# Tuning a nanobody against a bacterial nucleotidyl transferase domain

How does a binder cover a surface that is greasy in one place and charged right next door? Burying nonpolar side chains is generally favorable, but taking water away from charged ones has a cost. Our target, a bacterial polymerase nucleotidyl transferase domain-containing protein, poses this problem with a leucine-rich helix beside an acidic strand and loops.

Target sequence: MRRALAGNLRDRLFRHRDEVRRIVVEYHAADPRVFGSVARDEATESSDVDLLVDFTPEAGLLDEIGLRLALADLLHADVDVVASDTLRGDLRDRILREAVPV

Starting nanobody: EVQLVESGGGLVQPGRSLTLSCAASGFTVSDSDVGWYRQAPGKQRELVAAIIDNKPLYADSVKGRFTISRDNAKNSIYLQMNSLRPEDTALYYCAKIELSRGGSGGSSAKAYWGQGTQVTVSS

Predicted structure:
């Protein structure tokens, strides 16, 4: 039961990959990649979707907030969006190593 | 209990104006991040205007035409919509926006919204 529900979140993300990519571009971002428990196929139904994106120079604060809200609405889950240029050190290396393109 | 009640929608011709109103209860509008969403048929709900940390922000599609404001005495939020176009046709929702820090150094957002008010722009 638990594994089926965890697979549902990962499956739901990738089932919607075209919509995710479109929304990311609409909000002036690029290169969506999932990391964390969803990327490791360890997510539960209460897990967040951890998403790494590159915001373009055109992106403003409304784009950043709007992207988070739009993805949460699409995926029916909490979406934790990390801008790639904010990552540093060992955390950056770990996240980039496990990240999976959407 | 957070409640938001939208009003002021209707059928208007292109180029005309409407003002949407939102009566809020269960929180103080002046102390909160707030916004307006819209959802056109068959489309995703999109945030078109917000006040975040007391700064008004707008989507590119409405910038220069829409203005978000608050009335602290009435605990209300408004959306002034000018130069309306057929593509502005949508169900409009008022929202309380909560931003939170994520465990991985990112952030997430949640919104509470009401039942919406329909705006139809038709020639």
């Amino acid at each position: 039961m638990r594994r089926a529900l965890a697979g549902n979140l990962r499956d739901r993300l990738f089932r919607h990959r075209d919509e995710v990519r479109r929304i990311v571009v609409e909000y002036h971002a690029a290169d969506p990649r999932v990391f964390g428990s969803v990327a490791r196929d360890e997510a539960t139904e209460s897990s967040d979707v951890d998403l790494l994106v590159d915001f373009t120079p055109e992106a403003g604060l409304l784009d950043e907030i709007g992207l988070r809200l739009a993805l949460a609405d699409l995926l029916h889950a909490d979406v934790d969006v990390v801008a790639s240029d904010t990552l540093r050190g060992d955390l950056r290396d770990r996240i980039l190593r496990e990240a999976v393109p959407v | 209990e957070v409640q938001l009640v939208e009003s002021g929608g209707g059928l208007v011709q292109p180029g005309r104006s409407l003002t949407l109103s939102c009566a809020a209860s269960g929180f103080t509008v002046s102390d909160s991040d707030v916004g307006w969403y819209r959802q056109a048929p068959g489309k995703q709900r999109e945030l078109v205007a917000a006040i975040i940390d007391n700064k008004p922000l707008y989507a590119d599609s409405v910038k220069g035409r829409f203005t978000i404001s608050r009335d602290n005495a009435k605990n209300s939020i408004y959306l002034q919509m000018n130069s309306l176009r057929p593509e502005d046709t949508a169900l409009y929702y008022c929202a309380k926006i909560e931003l939170s820090r994520g465990g991985s150094g990112g952030s997430s957002a949640k919104a509470y919204w009401g039942q919406g008010t329909q705006v139809t722009v038709s020639s």

All structures and binding effects described here are computed, and none has been measured. Residues are numbered sequentially along each chain, not by an antibody scheme.

At the start, the binder's framework, CDR2 and CDR3 cover target helix residues L61, L62, I65 and L69, while CDR3 also runs along the target strand at D80 and V81. Each round applies script-chosen swaps to the parent sequence, meaning the best design so far.

## Round 1: G105Q and S107Y

Swapping G105Q and S107Y together in CDR3 gives a poorer predicted binder. In the parent sequence, G105 grazes target V82, and S107 hydrogen-bonds to target R68, D80 and V81. The variant cannot be placed reliably, and neither swap can be blamed alone. Both are dropped.

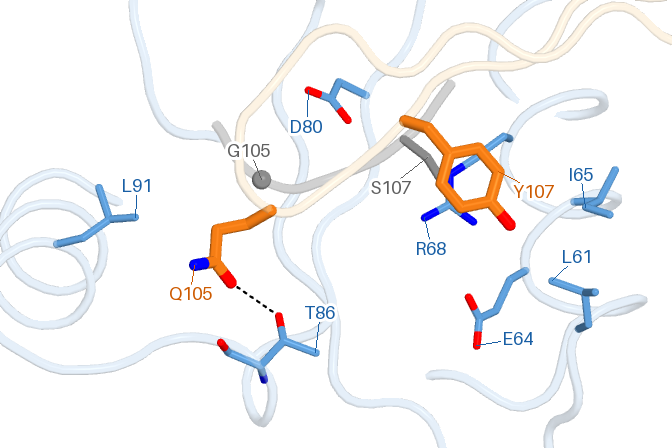
S107Y and G105Q near target E64, R68 and D80, with old side chains in gray, new ones in orange and target residues in blue. Only one of the repeated predictions is pictured each time, with dashes for its possible hydrogen bonds; the description keeps to bonds found in a majority of the models.

## Round 2: K55I and S107Y

Pairing K55I in CDR2 with S107Y in CDR3 is expected to enhance affinity. Position 55 has no consistent target contact before or after. Y107 keeps serine's backbone hydrogen bonds, but trades the side-chain bond to target R68 for packing against that arginine and a hydrogen bond to target E64.

Tyrosine plausibly suits this spot, with a flat ring for arginine and a hydroxyl for glutamate, although this round does not separate the swaps. The result also casts suspicion on G105Q in round 1. K55I and S107Y enter the parent sequence.

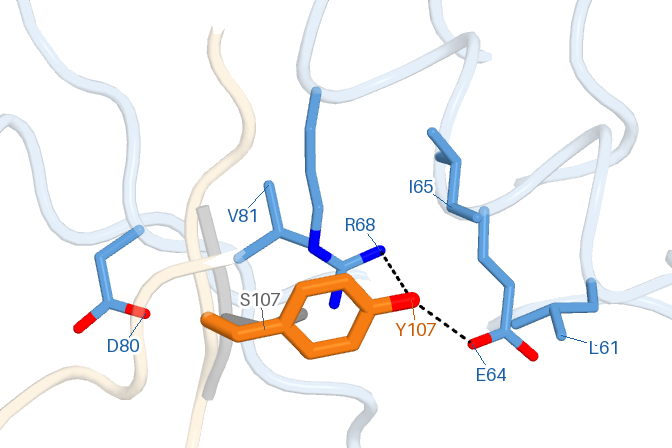
S107Y with target E64, R68, D80 and V81.

## Round 3: G103S

With G103S in CDR3, the modelled interface improves. Glycine and serine both merely brush target D80, so the contacts do not explain the gain. Replacing glycine may reduce the loop's flexibility. The swap is carried forward.

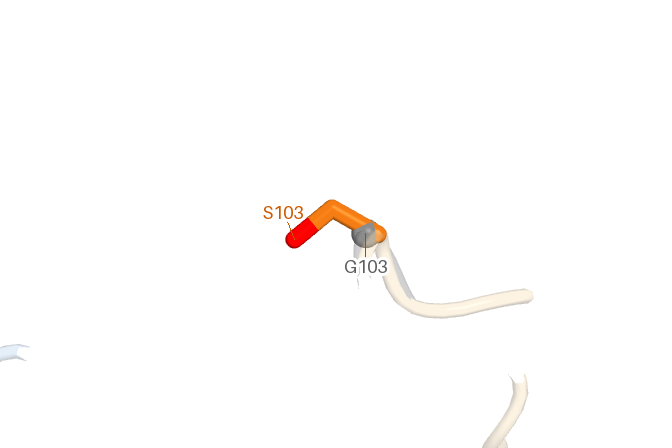
G103S, with no target residue near enough to draw.

## Round 4: S103K

S103K, at the same CDR3 position, leaves predicted affinity about the same. Like serine, lysine only skims target D80, and it forms no salt bridge. The tie fits the idea that replacing glycine matters more here than which polar side chain takes over. S103 stays.

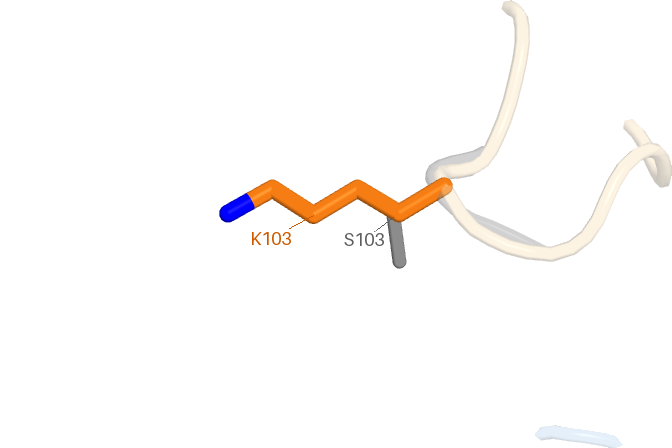
S103K, with no target residue within drawing range.

## Round 5: L57I

The CDR2 swap L57I makes no appreciable difference to the modelled interface. Both isomers rest against target L61 and L62, so moving the side-chain branch seems to matter little here. The parent sequence keeps L57.

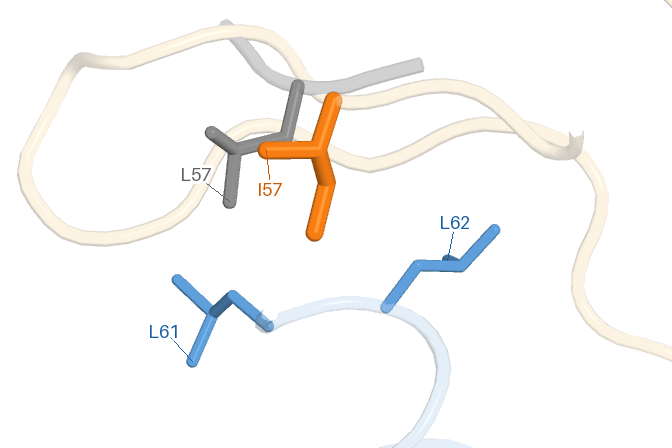
L57I beside target L61 and L62.

## Round 6: A109D

A109D in CDR3 makes the nanobody far less likely to bind, by the model. Alanine nestles against target R68 and L69, whereas the aspartate variant has no dependable pose. Despite the nearby arginine, a larger, charged group probably fits badly against the helix. A109 is retained.

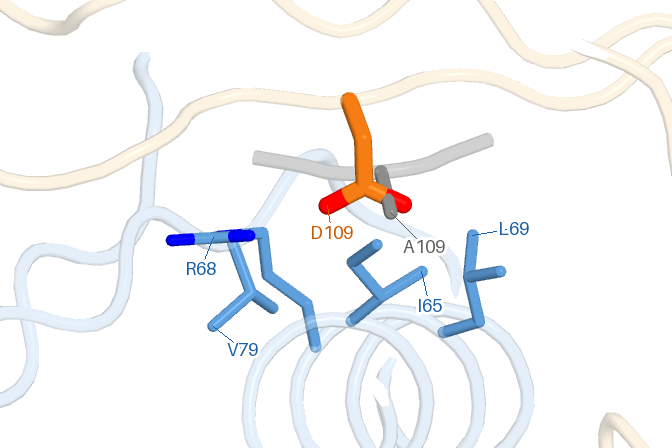
A109D among target I65, R68, L69 and V79.

## Round 7: G102K

G102K in CDR3 yields a better predicted binder. Where glycine hardly reaches target D80, lysine lies against it and forms salt bridges with target D48 and D78. Binder S104 also gains a hydrogen bond to target D80, as does binder S108 to target D78.

A long, positive side chain complements this acidic cluster and may settle the neighboring loop into place. K102 joins the parent sequence.

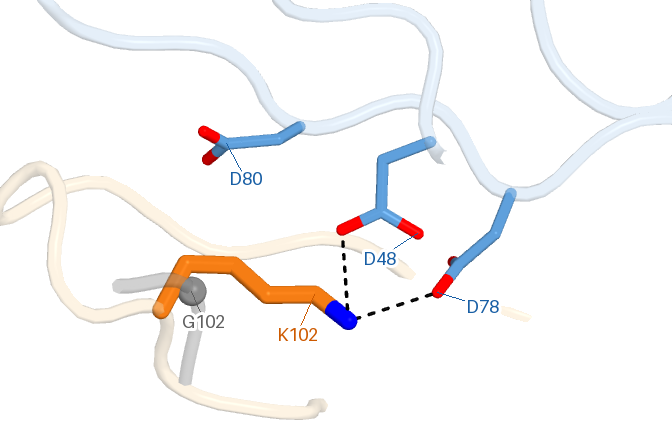
G102K with target D48, D78 and D80.

## Round 8: S104V

The modelled interface deteriorates sharply with S104V in CDR3. Valine still touches target F35, but has no hydroxyl to keep serine's hydrogen bond to target D80. Binder A111 also loses contact with target L69. Depriving the aspartate of a polar partner is a likely cost, and the swap is discarded.

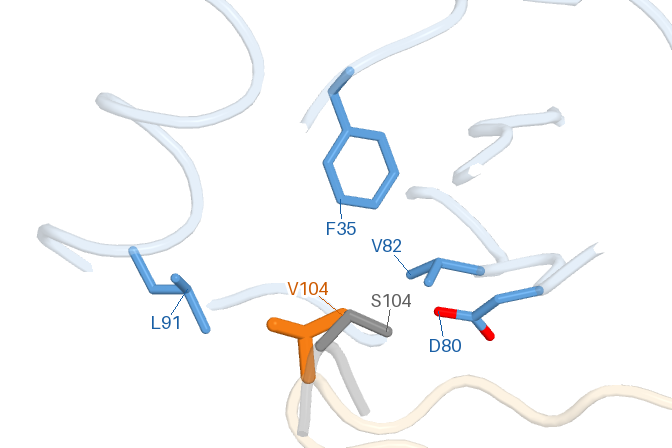
S104V near target F35, D80, V82 and L91.

## Round 9: A59Y and A109G

Together, A59Y in CDR2 and A109G in CDR3 are expected to reduce affinity greatly. In the parent sequence, A59 has only glancing contact with target L62, while A109 sits against target R68 and L69. The variant has no trustworthy placement. Tyrosine could crowd the interface, or glycine could remove useful packing, but the effects cannot be separated. Neither swap is kept.

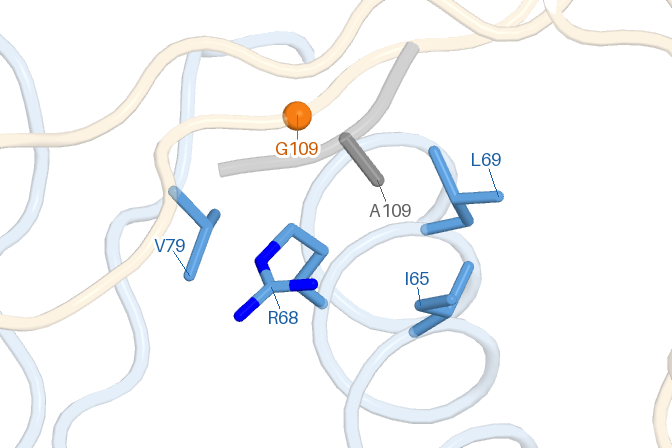
A109G with target I65, R68, L69 and V79.

## Round 10: Y107D and A109W

Combining Y107D and A109W in CDR3 produces a much poorer predicted binder. Both original residues lean on target R68, and the model cannot say with confidence where their replacements go. Aspartate might be repelled by target E64, and tryptophan might be too large for alanine's space. Either could be responsible, and the parent sequence stands.

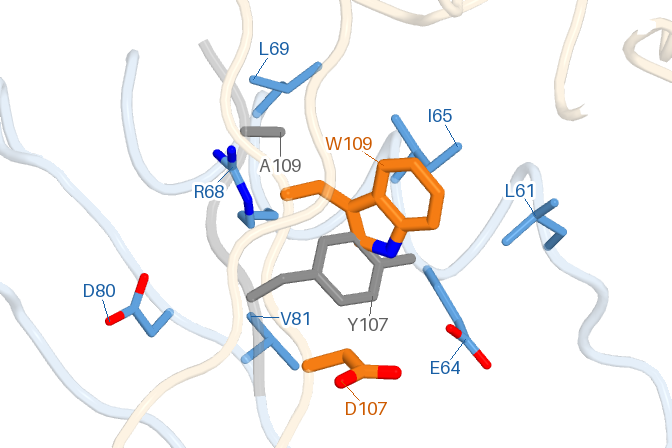
Y107D and A109W near target E64, R68, L69 and D80.

## Round 11: Y107E

By the model, Y107E in CDR3 makes binding far less likely. Glutamate preserves the backbone hydrogen bonds and the packing against target R68, but loses the bond to target E64. Binder K102 and S108 also let go of target D78, and binder A111 leaves target L69. An added negative charge near target E64 and D80 may disturb much of the loop. Y107 remains.

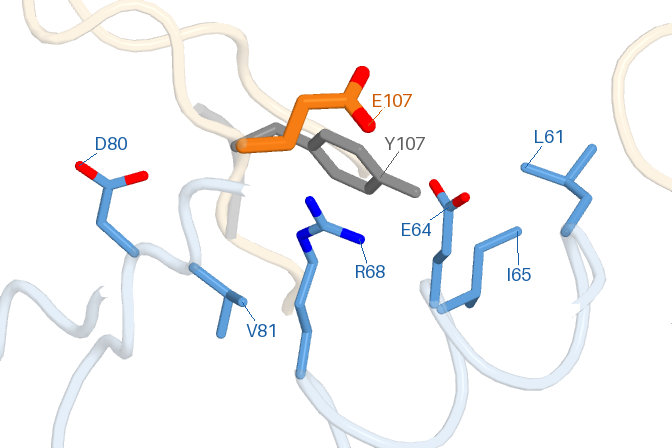
Y107E alongside target E64, R68, D80 and V81.

## Round 12: L57W and K102N

Predicted affinity falls steeply when L57W in CDR2 accompanies K102N in CDR3. Beforehand, L57 contacts target L61, and K102 pairs with target D48 and D78. Afterwards, no reliable pose emerges. Neutral asparagine cannot make those salt bridges, though tryptophan's bulk may also contribute. Both swaps are set aside.

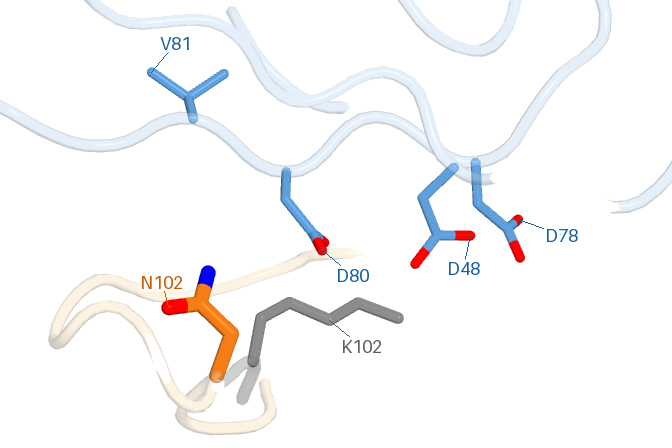
K102N near target D48, D78 and D80.

## Round 13: S104I

S104I in CDR3 is a far poorer predicted binder. Isoleucine keeps contact with target F35 and reaches target V82 and L91, but gives up the hydrogen bond to target D80. Binder K102 and S108 lose target D78, and binder A111 loses target L69. Binder Y107 gains a hydrogen bond to target R68, while binder E46 comes close to the like-charged target E26.

Taken with valine's result, this suggests that extra nonpolar contact cannot make up for losing a small hydrogen-bond donor. S104 stays.

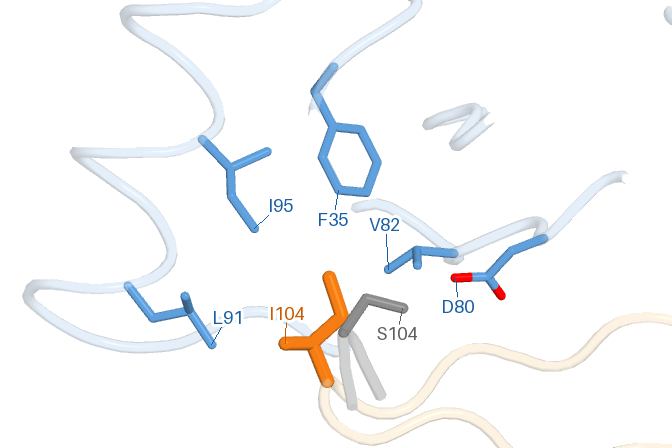
S104I among target F35, D80, V82 and L91.

## Round 14: A109M

A large drop in affinity is expected from A109M in CDR3. Alanine's fit against target R68 and L69 gives way to an uncertain pose. Because methionine is nonpolar, charge alone cannot explain the losses at this position, and limited room is a reasonable inference. The parent sequence is unchanged.

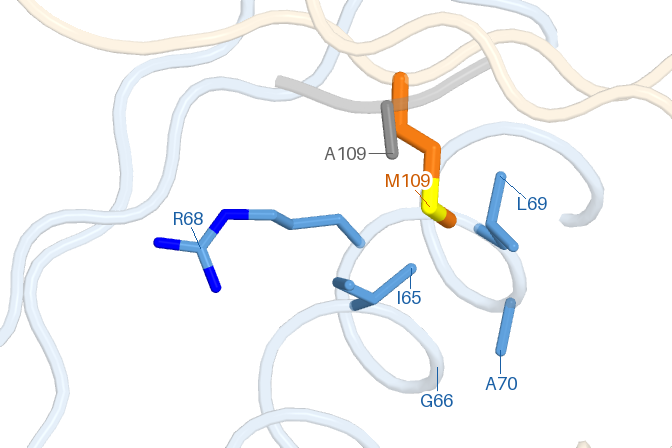
A109M laid onto the earlier design's pose, with target I65, G66, R68, L69 and A70.

## Round 15: L57N

L57N in CDR2 makes the nanobody more likely to bind, by the model. In the current parent sequence leucine touches only target L61, whereas asparagine touches L61 and L62. Isoleucine reaches both in round 5 without benefit, so the contacts do not fully explain this gain. An amide may be more comfortable if the position is partly exposed to water. N57 is adopted.

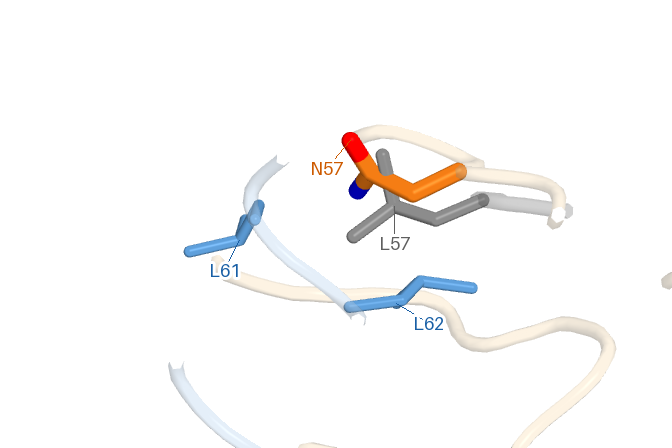
L57N beside target L61 and L62.

## Round 16: Y107R

With Y107R in CDR3, the modelled interface deteriorates severely. Arginine retains the backbone hydrogen bonds and lies against target R68, but makes no bond to target E64. Binder K102 and S108 again lose target D78. Since both charges fare badly, a site flanked by glutamate and arginine seems to prefer a neutral residue. Tyrosine is kept.

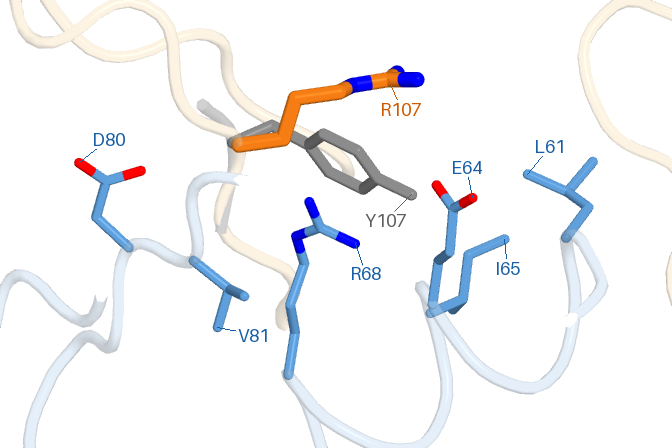
Y107R with target E64, R68, D80 and V81.

## Round 17: Y107S

Y107S, which restores the starting CDR3 residue, is expected to reduce affinity. Serine keeps the backbone bonds and regains its side-chain hydrogen bond to target R68, but gives up the ring's packing and the bond to target E64. This isolates a benefit from tyrosine that round 2 could only suggest. The penalty is milder than for glutamate or arginine, and Y107 stays.

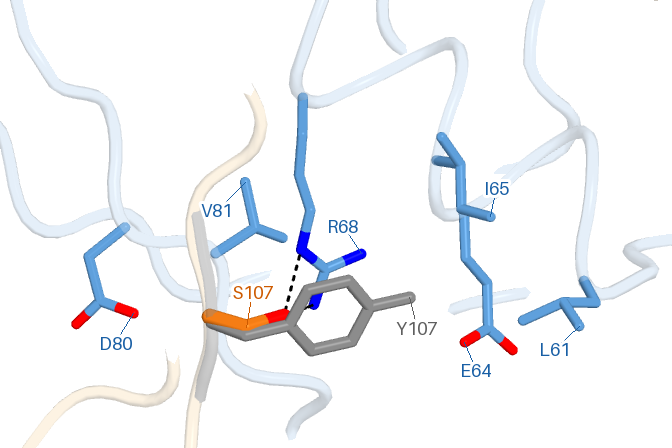
Y107S near target E64, R68, D80 and V81.

## Round 18: G106A

G106A in CDR3 gives a much poorer predicted binder. Glycine lightly touches target D80, V81 and V82, and alanine still grazes V81 and V82. Elsewhere, binder R45 loses its backbone bond to target Y27, binder K102 its salt bridge to target D78, and binder S104 its contact with target F35.

A new hydrogen bond from binder Y107 to target R68 and packing of binder S108 against target D80 do not compensate. Glycine probably permits a loop shape or close approach that even a methyl group disrupts. The swap is rejected.

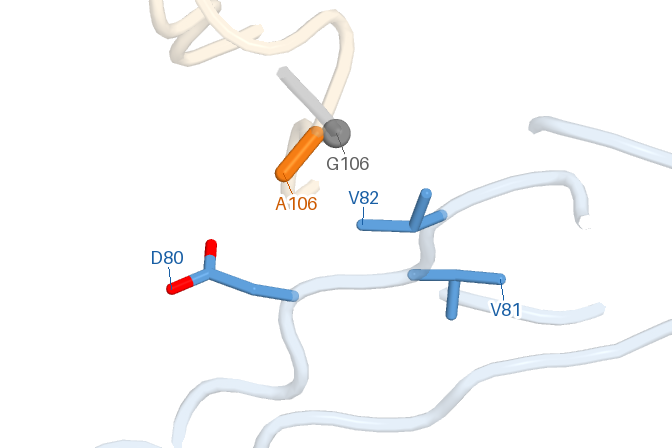
G106A next to target D80, V81 and V82.

## What this target wants from a binder

The best design is the one from round 15, carrying K55I, L57N, G102K, G103S and S107Y. It is a far better predicted binder than the start, with a confidently modelled interface.

Final nanobody: EVQLVESGGGLVQPGRSLTLSCAASGFTVSDSDVGWYRQAPGKQRELVAAIIDNIPNYADSVKGRFTISRDNAKNSIYLQMNSLRPEDTALYYCAKIELSRKSSGGYSAKAYWGQGTQVTVSS

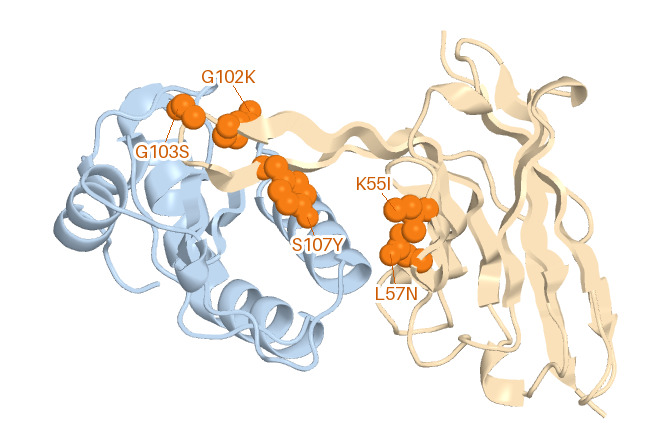
The final complex, with the target in pale blue, the binder in pale orange and side chains that differ from the start as orange spheres.

The predictions favor largely nonpolar cover for the target helix, supplied by binder Y37, L47, I52, L99, A109 and A111. Of these, only A109 is varied, and its small methyl group fares best. Binder position 57 does better with asparagine than with leucine, and binder R45 adds a backbone hydrogen bond to target Y27.

Along the charged surface, the model favors a cation at binder 102 for target D48 and D78, and a small hydroxyl side chain at 104 for target D80. Binder S108 supplies another hydrogen bond, to target D78. At binder 107 it prefers tyrosine, whose side chain engages target E64 and R68 while its backbone pairs with target V81. Glycine is preferred at binder 106, whereas 103 accepts serine or lysine.

The swaps to avoid, by these predictions, are charge at 107, bulk or negative charge at 109, branched hydrophobic residues at 104, and even an added methyl at 106.